A phenylalanine on a helix of the target, the ribonuclease P protein component from the Parcubacteria group, marked this site. Leucines and nonpolar strand residues lay nearby, along with several basic side chains. The binder was a nanobody, numbered here sequentially rather than by an antibody scheme.

Target: MLSRQNRIGRKLFLAVLKKGKNFSSENIYIKIADRGKLNGGEALPSPGFAFVVSAKVAKKATERNKLKRQARAITKNVLKSVGRDVYALVFFKPSIKGKKYGEIKVELENLYKKAKII

Starting nanobody: QVQLVESGGGLVQAGGSLRLACIASGRIDDDWILAWFRQAPGKEREFVAAILELVDFTYYGESVKGRFTISRDNAKNTVYLQMNRLKPEDTAVYFCAAGHLFKFTSFDENTYPFWGQGTQVTVSS

Backbone model:
């Protein structure tokens, strides 16, 4: 089964980037937009997530993909608690380097709570 | 702190091509939006093109779509604007601009806190 971030096209990504509200933590920042405030794009299930990892965070694609898989797993575990019809872009700062799964989990979940999507 | 320096401007005949470069000094990563703007005499500054390499995204103003190509060389910390099929209407000072993705609000000037001083492009008929 394809993950949600594999279905977010350029138009939807840009729409969230342009119209999304920003939330930040020590190592992570996110942009979140309500589905009803977005124009165009593919009809994707909501909520939807995209996980973006810069080459500055990890030079090897395998390391970037590992971080994306960790973030997807964390998000999947709280998906049923998402009470809003939103799309979110999740970005990792270079300072995430060397953080363990449990640290990433706590930080990302707290950021989702700060944004009131869980 | 980011400094941007444009180069590659000059005089070219209509129908010709020109490649602009913008060299960034300071910390610019692939999660930065790099853009070109232009300002013709007596006109407001106009968005030309932007690139966000993190997601392999490019965006173009309608007047240049299909003729201009924006690209980036991360090793050289440089963004390029390849301008083909140039018209006299493309005559302007071209500016490089940079802003962080987290500050993105639109493709207009408000996203970009850092600007170069510009390079003149003149297209003769």
């Amino acid at each position: 089964m394809l993950s949600r971030q594999n279905r977010i096209g350029r138009k939807l990504f840009l729409a969230v980037l342009k119209k999304g509200k920003n939330f930040s933590s020590e190592n992570i920042y996110i942009k979140i937009a309500d589905r009803g405030k977005l124009n165009g794009g593919e009809a994707l299930p909501s909520p939807g997530f995209a996980f973006v990892v810069s080459a500055k965070v990890a030079k090897k694609a395998t390391e970037r993909n590992k971080l994306k898989r960790q973030a997807r797993a964390i998000t999947k575990n709280v998906l049923k608690s998402v009470g809003r019809d939103v799309y979110a872009l999740v970005f990792f700062k270079p300072s995430i380097k060397g953080k363990k799964y449990g640290e990433i989990k706590v930080e990302l979940e707290n950021l989702y709570k700060k944004a009131k999507i869980i | 702190q980011v400094q941007l320096v444009e180069s590659g401007g000059g005089l070219v005949q209509a129908g010709g091509s020109l490649r602009l470069a913008c060299i960034a000094s300071g910390r610019i990563d692939d999660d930065w939006i790099l853009a070109w703007f232009r300002q013709a005499p007596g006109k407001e500054r106009e968005f030309v093109a932007a690139i966000l390499e993190l997601v392999d995204f490019t965006y173009y103003g309608e007047s240049v779509k299909g003729r201009f190509t924006i690209s980036r060389d991360n090793a050289k910390n440089t963004v390029y604007l390849q301008m083909n099929r140039l018209k006299p209407e493309d005559t302007a000072v071209y500016f490089c601009a940079a802003g962080h993705l987290f500050k993105f609000t639109s493709f207009d000037e408000n996203t970009y806190p850092f600007w170069g001083q510009g390079t003149q492009v003149t297209v003769s008929s």

All structures and binding effects were model predictions, and experiments might show otherwise. Each step mutated the baseline, the best nanobody so far, and its mutations were carried forward only if they improved on it.

The first step, D29N, F57L and L101H, was predicted to destabilize the complex. Asp29 in CDR1 had formed a salt bridge with target Lys56, Phe57 in CDR2 had packed on target Arg10 and Leu14, and Leu101 in CDR3 on target Leu17 and Phe91. No reliable pose emerged, perhaps because a charge and nonpolar contact were lost together.

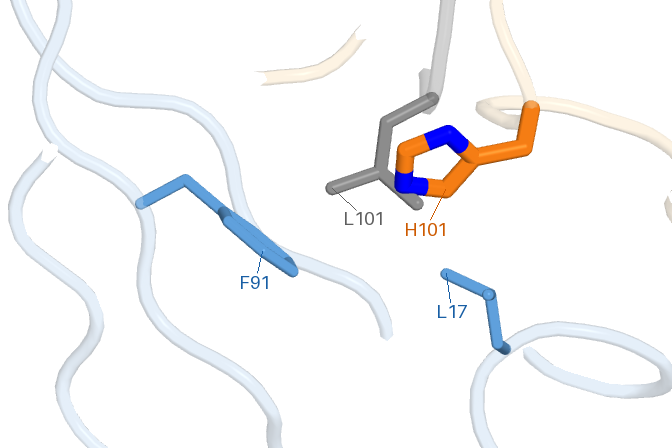
L101H overlaid on the baseline pose near target Leu17 and Phe91, with the old side chain gray, the new orange and target residues blue. In every panel, a dashed line is a polar contact in that particular model; the description keeps to bonds found in a majority of the models.

L54I, D56G, F57R and L101P were also predicted to destabilize it, leaving the pose uncertain. In CDR2, Leu54 had rested on target Val52 and Ser54, and Asp56 had paired with target Arg10. Glycine removed that salt bridge's acid, while the new arginine could have repelled the same target residue.

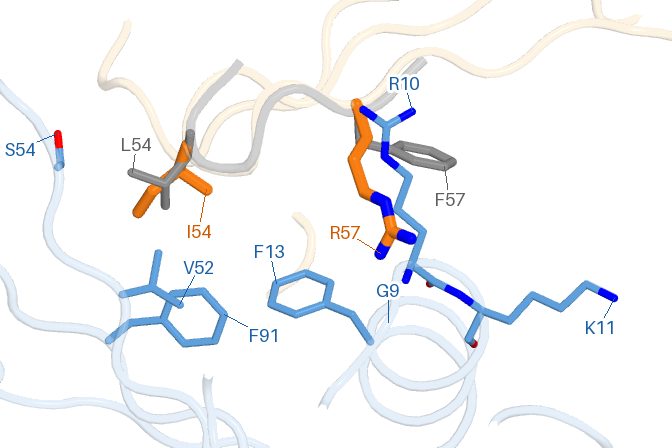
F57R and L54I overlaid near target Arg10, Phe13, Val52 and Ser54.

Combining L52F, D56I, F102V and F107W gave another predicted destabilization. Binder Leu52 had grazed target Phe13 and Leu17, while CDR3's Phe102 and Phe107 had lain against target Tyr29 and Leu14, respectively. Without a dependable pose, crowding from larger rings could not be separated from lost contacts.

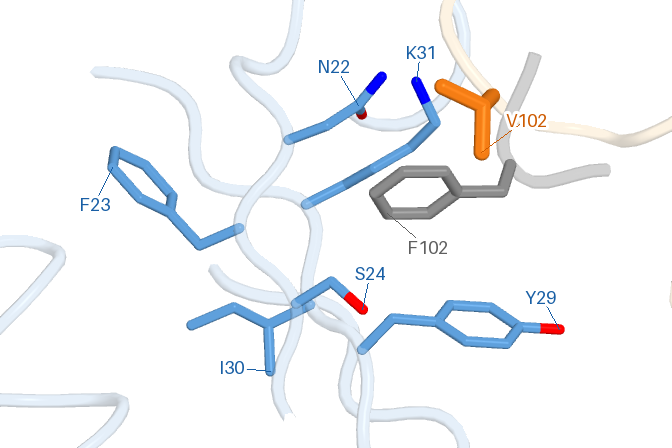
F102V overlaid near target Ser24, Tyr29 and Lys31.

D30E, D31Q and L52V were predicted to make the complex less stable. CDR1's Asp30 had hydrogen-bonded to target Ser54 and the Ala55 backbone, whereas its neighbor Asp31 had no steady partner. Glutamate may have been too long for those bonds, though the model could not place the variant.

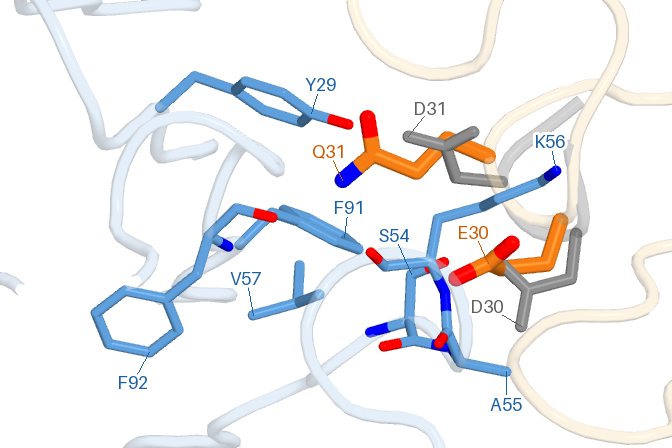
D30E and D31Q overlaid near target Ser54, Ala55 and Lys56.

Destabilization was likewise predicted for V55Y, D56R, L101G and F104L, with no clear pose. Binder Val55 had packed on target Phe13, and Phe104 on target Leu17 and Lys18. The mutations reversed a charge beside target Arg10 and trimmed CDR3's nonpolar surface, either of which could have hurt.

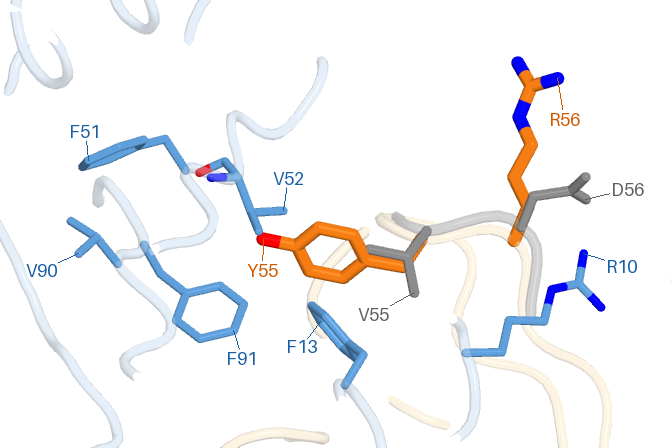
V55Y and D56R overlaid near target Arg10, Phe13 and Val52.

L54I, F102Q, K103F and T105N were predicted to stabilize the complex and became the baseline. Binder Gln102 still packed on target Tyr29, and its amide added a hydrogen bond to target Ser24 that phenylalanine could not make. Binder Ile54 kept leucine's partners, Phe103 had no steady contact, and Asn105 only brushed target Lys18 and Asn22. The new bond plausibly helped, but was not tested alone.

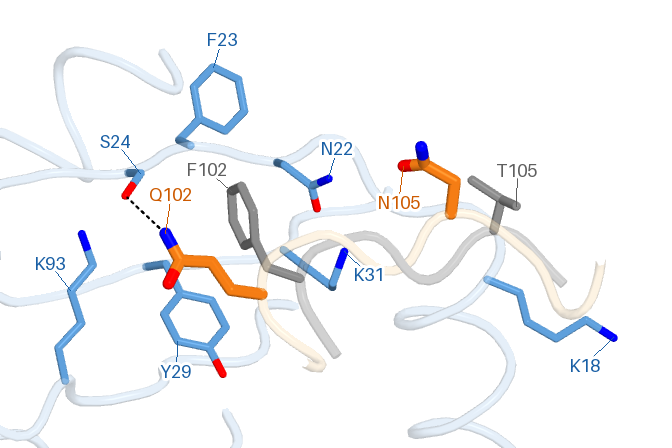
F102Q and T105N near target Lys18, Asn22, Ser24 and Tyr29.

F57L, L101P and Q102R were predicted to destabilize the complex strongly. The variant, which had no settled pose, gave up the ring against target Arg10 and the amide bonded to target Ser24. Proline may also have distorted CDR3.

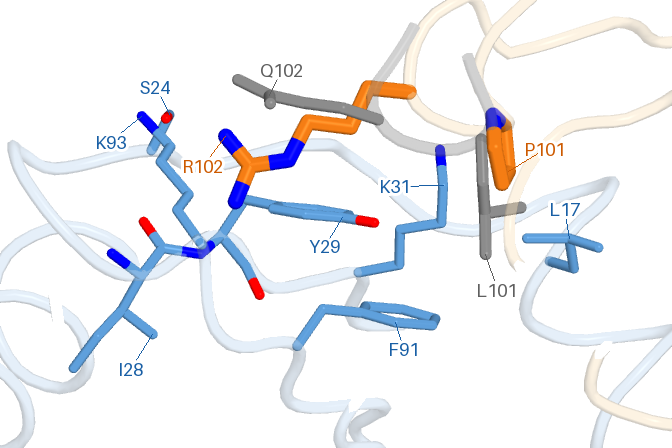
L101P and Q102R overlaid near target Leu17, Ser24, Tyr29 and Phe91.

A large predicted destabilization also followed I54L, L101W and Q102E. Tryptophan may have overfilled the space by target Leu17 and Phe91, and glutamate, though shaped like glutamine, cannot donate a side-chain hydrogen bond. The pose was too uncertain to check either idea.

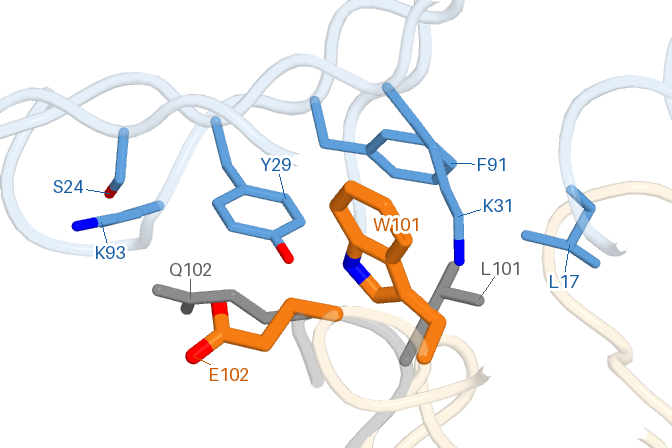
L101W and Q102E near target Leu17, Ser24, Tyr29 and Phe91.

With V55W, F57Q and Q102D, predicted stability fell sharply and no pose was convincing. A bulky ring replaced the valine on target Phe13, a polar chain replaced the ring on target Leu14, and a shorter acid replaced the amide at target Ser24. Each could have spoiled the fit.

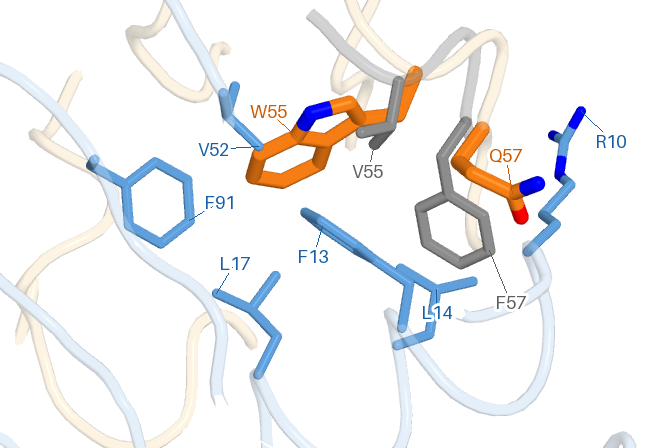
V55W and F57Q overlaid near target Arg10, Phe13 and Leu14.

L52G, T58I and N105S were predicted to destabilize the complex greatly. The original residues had only skimmed target Leu17, Arg10, and Lys18 and Asn22, respectively, so contacts did not explain the loss of a reliable pose.

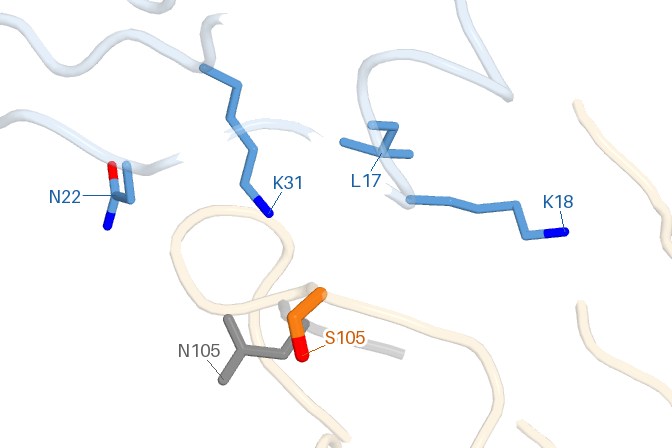
N105S near target Lys18 and Asn22.

For D29Q, D31E and V55W, the model predicted destabilization and found no firm placement. Binder Asp29 and Asp31 had rested on target Lys56 and Ser54. Longer chains there, or tryptophan against target Phe13, may have been hard to accommodate.

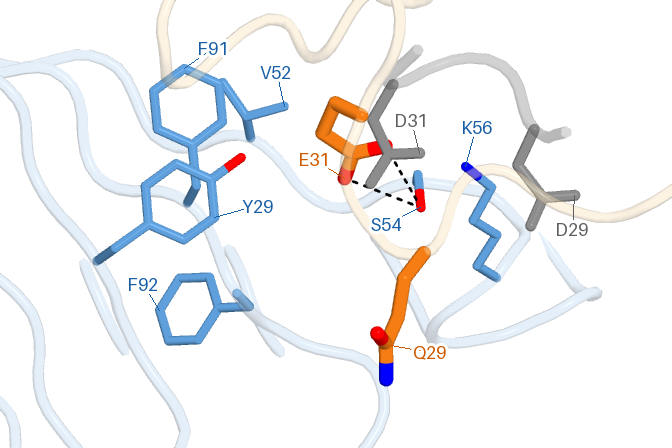
D31E and D29Q near target Ser54 and Lys56.

D31S, L101I and Y112F were predicted to stabilize the complex and joined the baseline. Binder Ile101 kept target Leu17 and Phe91 and also reached Phe13, suggesting that its branching suited this hydrophobic patch. Binder Ser31 only grazed target Ser54, and Phe112 made no steady contact.

Elsewhere, binder Phe57 shifted from target Leu14 to Phe13. Binder Thr58 and Tyr59 gained backbone-mediated hydrogen bonds with target Arg10 as binder Asp56 lost its own, and Gln102's bond to target Ser24 lapsed. No single mutation could be credited.

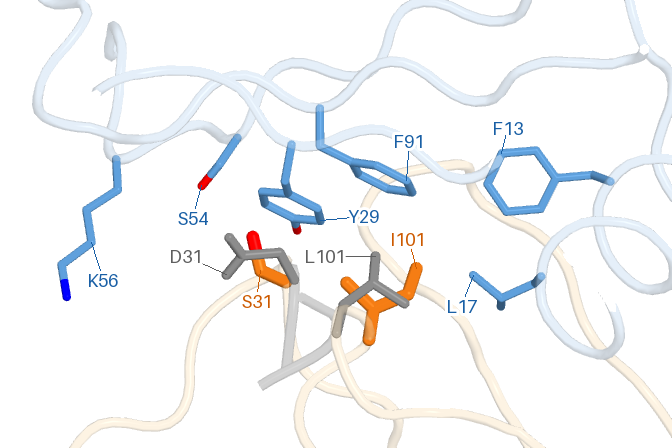
L101I and D31S near target Phe13, Leu17, Ser54 and Phe91.

Marked destabilization was predicted for L34M, L52T and E53Q. Binder Leu52 in CDR2 had packed on target Phe13, but Leu34 in CDR1 and Glu53 in CDR2 had no steady partners. The pose became uncertain, and the contacts did not show why.

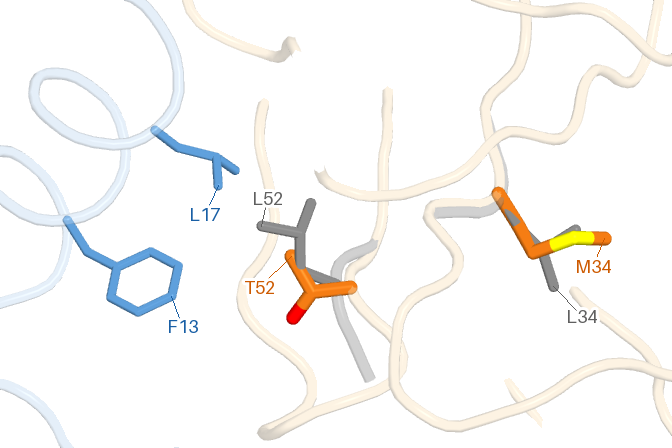
L52T and L34M overlaid near target Phe13 and Leu17.

I101L, Q102F and N105T, all reversions, were predicted to destabilize the complex severely. They removed the isoleucine that reached target Phe13 and the glutamine on target Tyr29, and no trustworthy pose remained. This supported the newer CDR3 residues as a group.

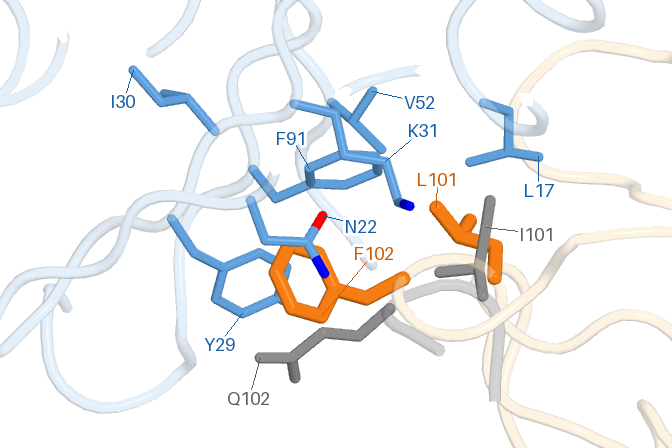
Q102F and I101L near target Leu17, Tyr29 and Phe91.

I54W, F57T and T58Q brought a steep drop in predicted stability and an unresolved pose. Binder Ile54 had fitted against target Val52, Val53 and Ser54, where tryptophan was probably too large. Threonine could hardly cover target Arg10 and Phe13 as binder Phe57 had.

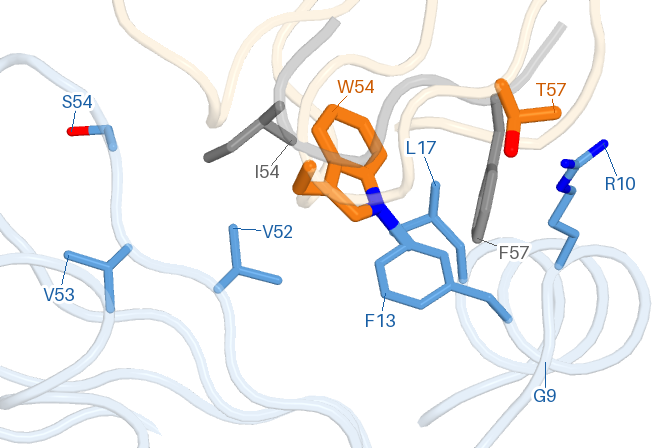
I54W and F57T near target Arg10, Phe13, Val52 and Ser54.

D29Q, S31N, I54L and N105W were predicted to be strongly destabilizing, with no secure pose. Glutamine could not keep the salt bridge to target Lys56, leucine reshaped the contact with target Val52, and the other mutations added bulk where contact had been light.

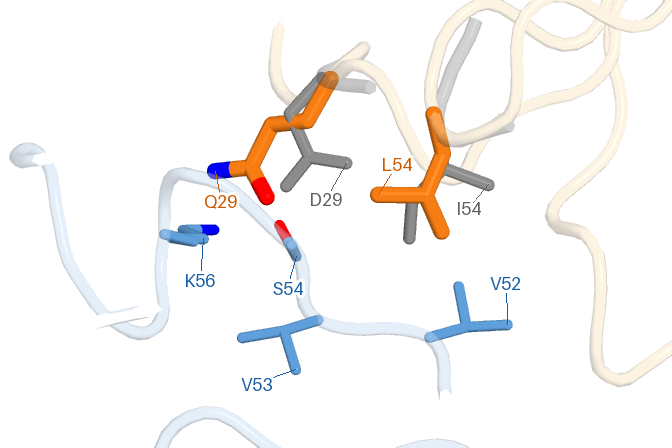
I54L and D29Q overlaid near target Val52, Ser54 and Lys56.

L52T, E53Q and E109S were predicted to stabilize the complex and were kept. Binder Thr52 packed on target Phe13 as leucine had, while Gln53 and CDR3's Ser109 had no steady contacts. Binder Gln102 regained its bond to target Ser24, and Thr58 lost its bond to target Arg10. Since L52T and E53Q had fared poorly with L34M on the same baseline, L34M was probably harmful, E109S helpful, or both.

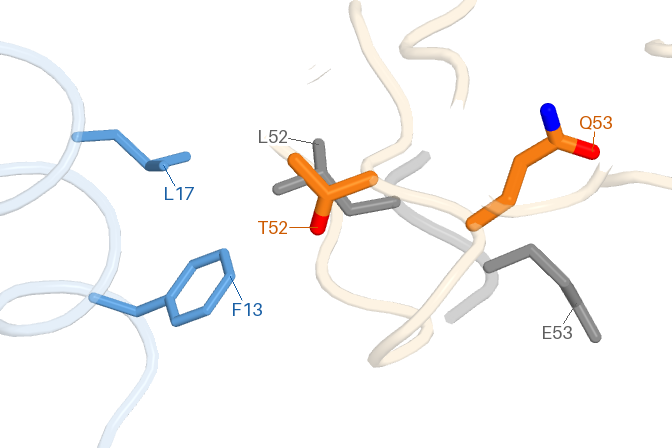
L52T and E53Q near target Phe13 and Leu17.

V55T, Y59N and F104W were predicted to destabilize the complex substantially, leaving its pose in doubt. Binder Val55 had lain on target Phe13, Tyr59 on target Arg10 and Leu14, and Phe104 on target Leu14, Leu17 and Lys18. Added polarity, a lost ring and an enlarged ring could each have disturbed this packing.

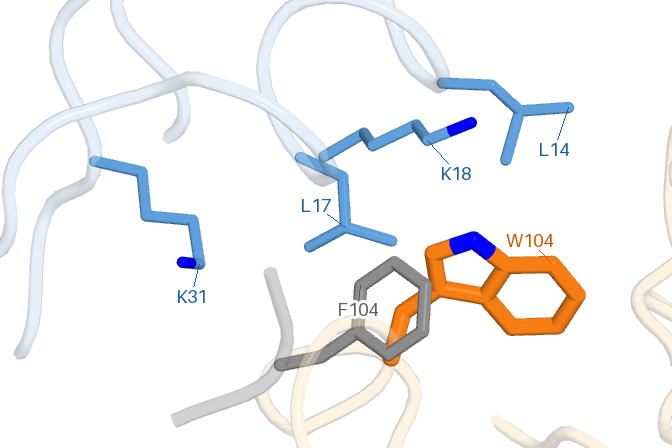
F104W near target Leu14, Leu17, Lys18 and Lys31.

The best design carried D31S, L52T, E53Q, L54I, L101I, F102Q, K103F, T105N, E109S and Y112F. Its complex was predicted to be far more stable than the starting one, with a confidently modelled interface.

Final nanobody: QVQLVESGGGLVQAGGSLRLACIASGRIDDSWILAWFRQAPGKEREFVAAITQIVDFTYYGESVKGRFTISRDNAKNTVYLQMNRLKPEDTAVYFCAAGHIQFFNSFDSNTFPFWGQGTQVTVSS

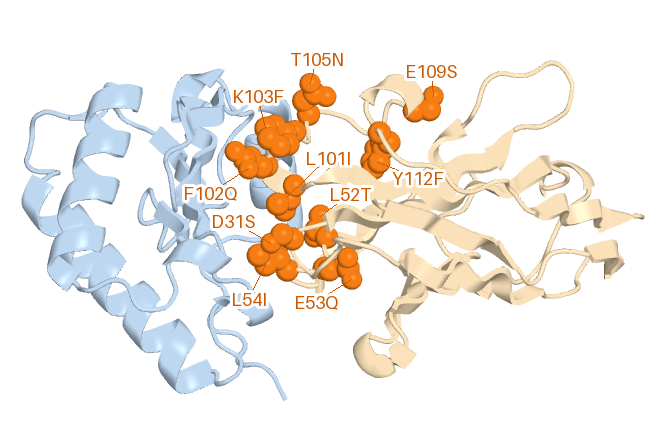
The final complex, with the target pale blue, the binder pale orange and mutated side chains as orange spheres.

The predictions favored compact binder side chains around target Phe13: Thr52, Val55 and Ile101, the last also reaching target Leu17, Tyr29 and Phe91. Binder Ile54 fitted target residues 52 to 54. The binder's aromatic Phe57, Tyr59, Phe104 and Phe107 covered the helix face from target Arg10 to Lys18. At the polar edges, binder Asp29 paired with target Lys56, Asp30 bonded to target Ser54 and Ala55, and the neutral Gln102 bonded to target Ser24 and, through backbone bonds, to Asn22 and Lys31.

The predictions disfavored variants with bulky rings at binder positions 54, 55 or 101, without the ring at 57 or the acid at 29, or with a charge at 102. Because mutations always came in groups, these remained patterns rather than isolated effects.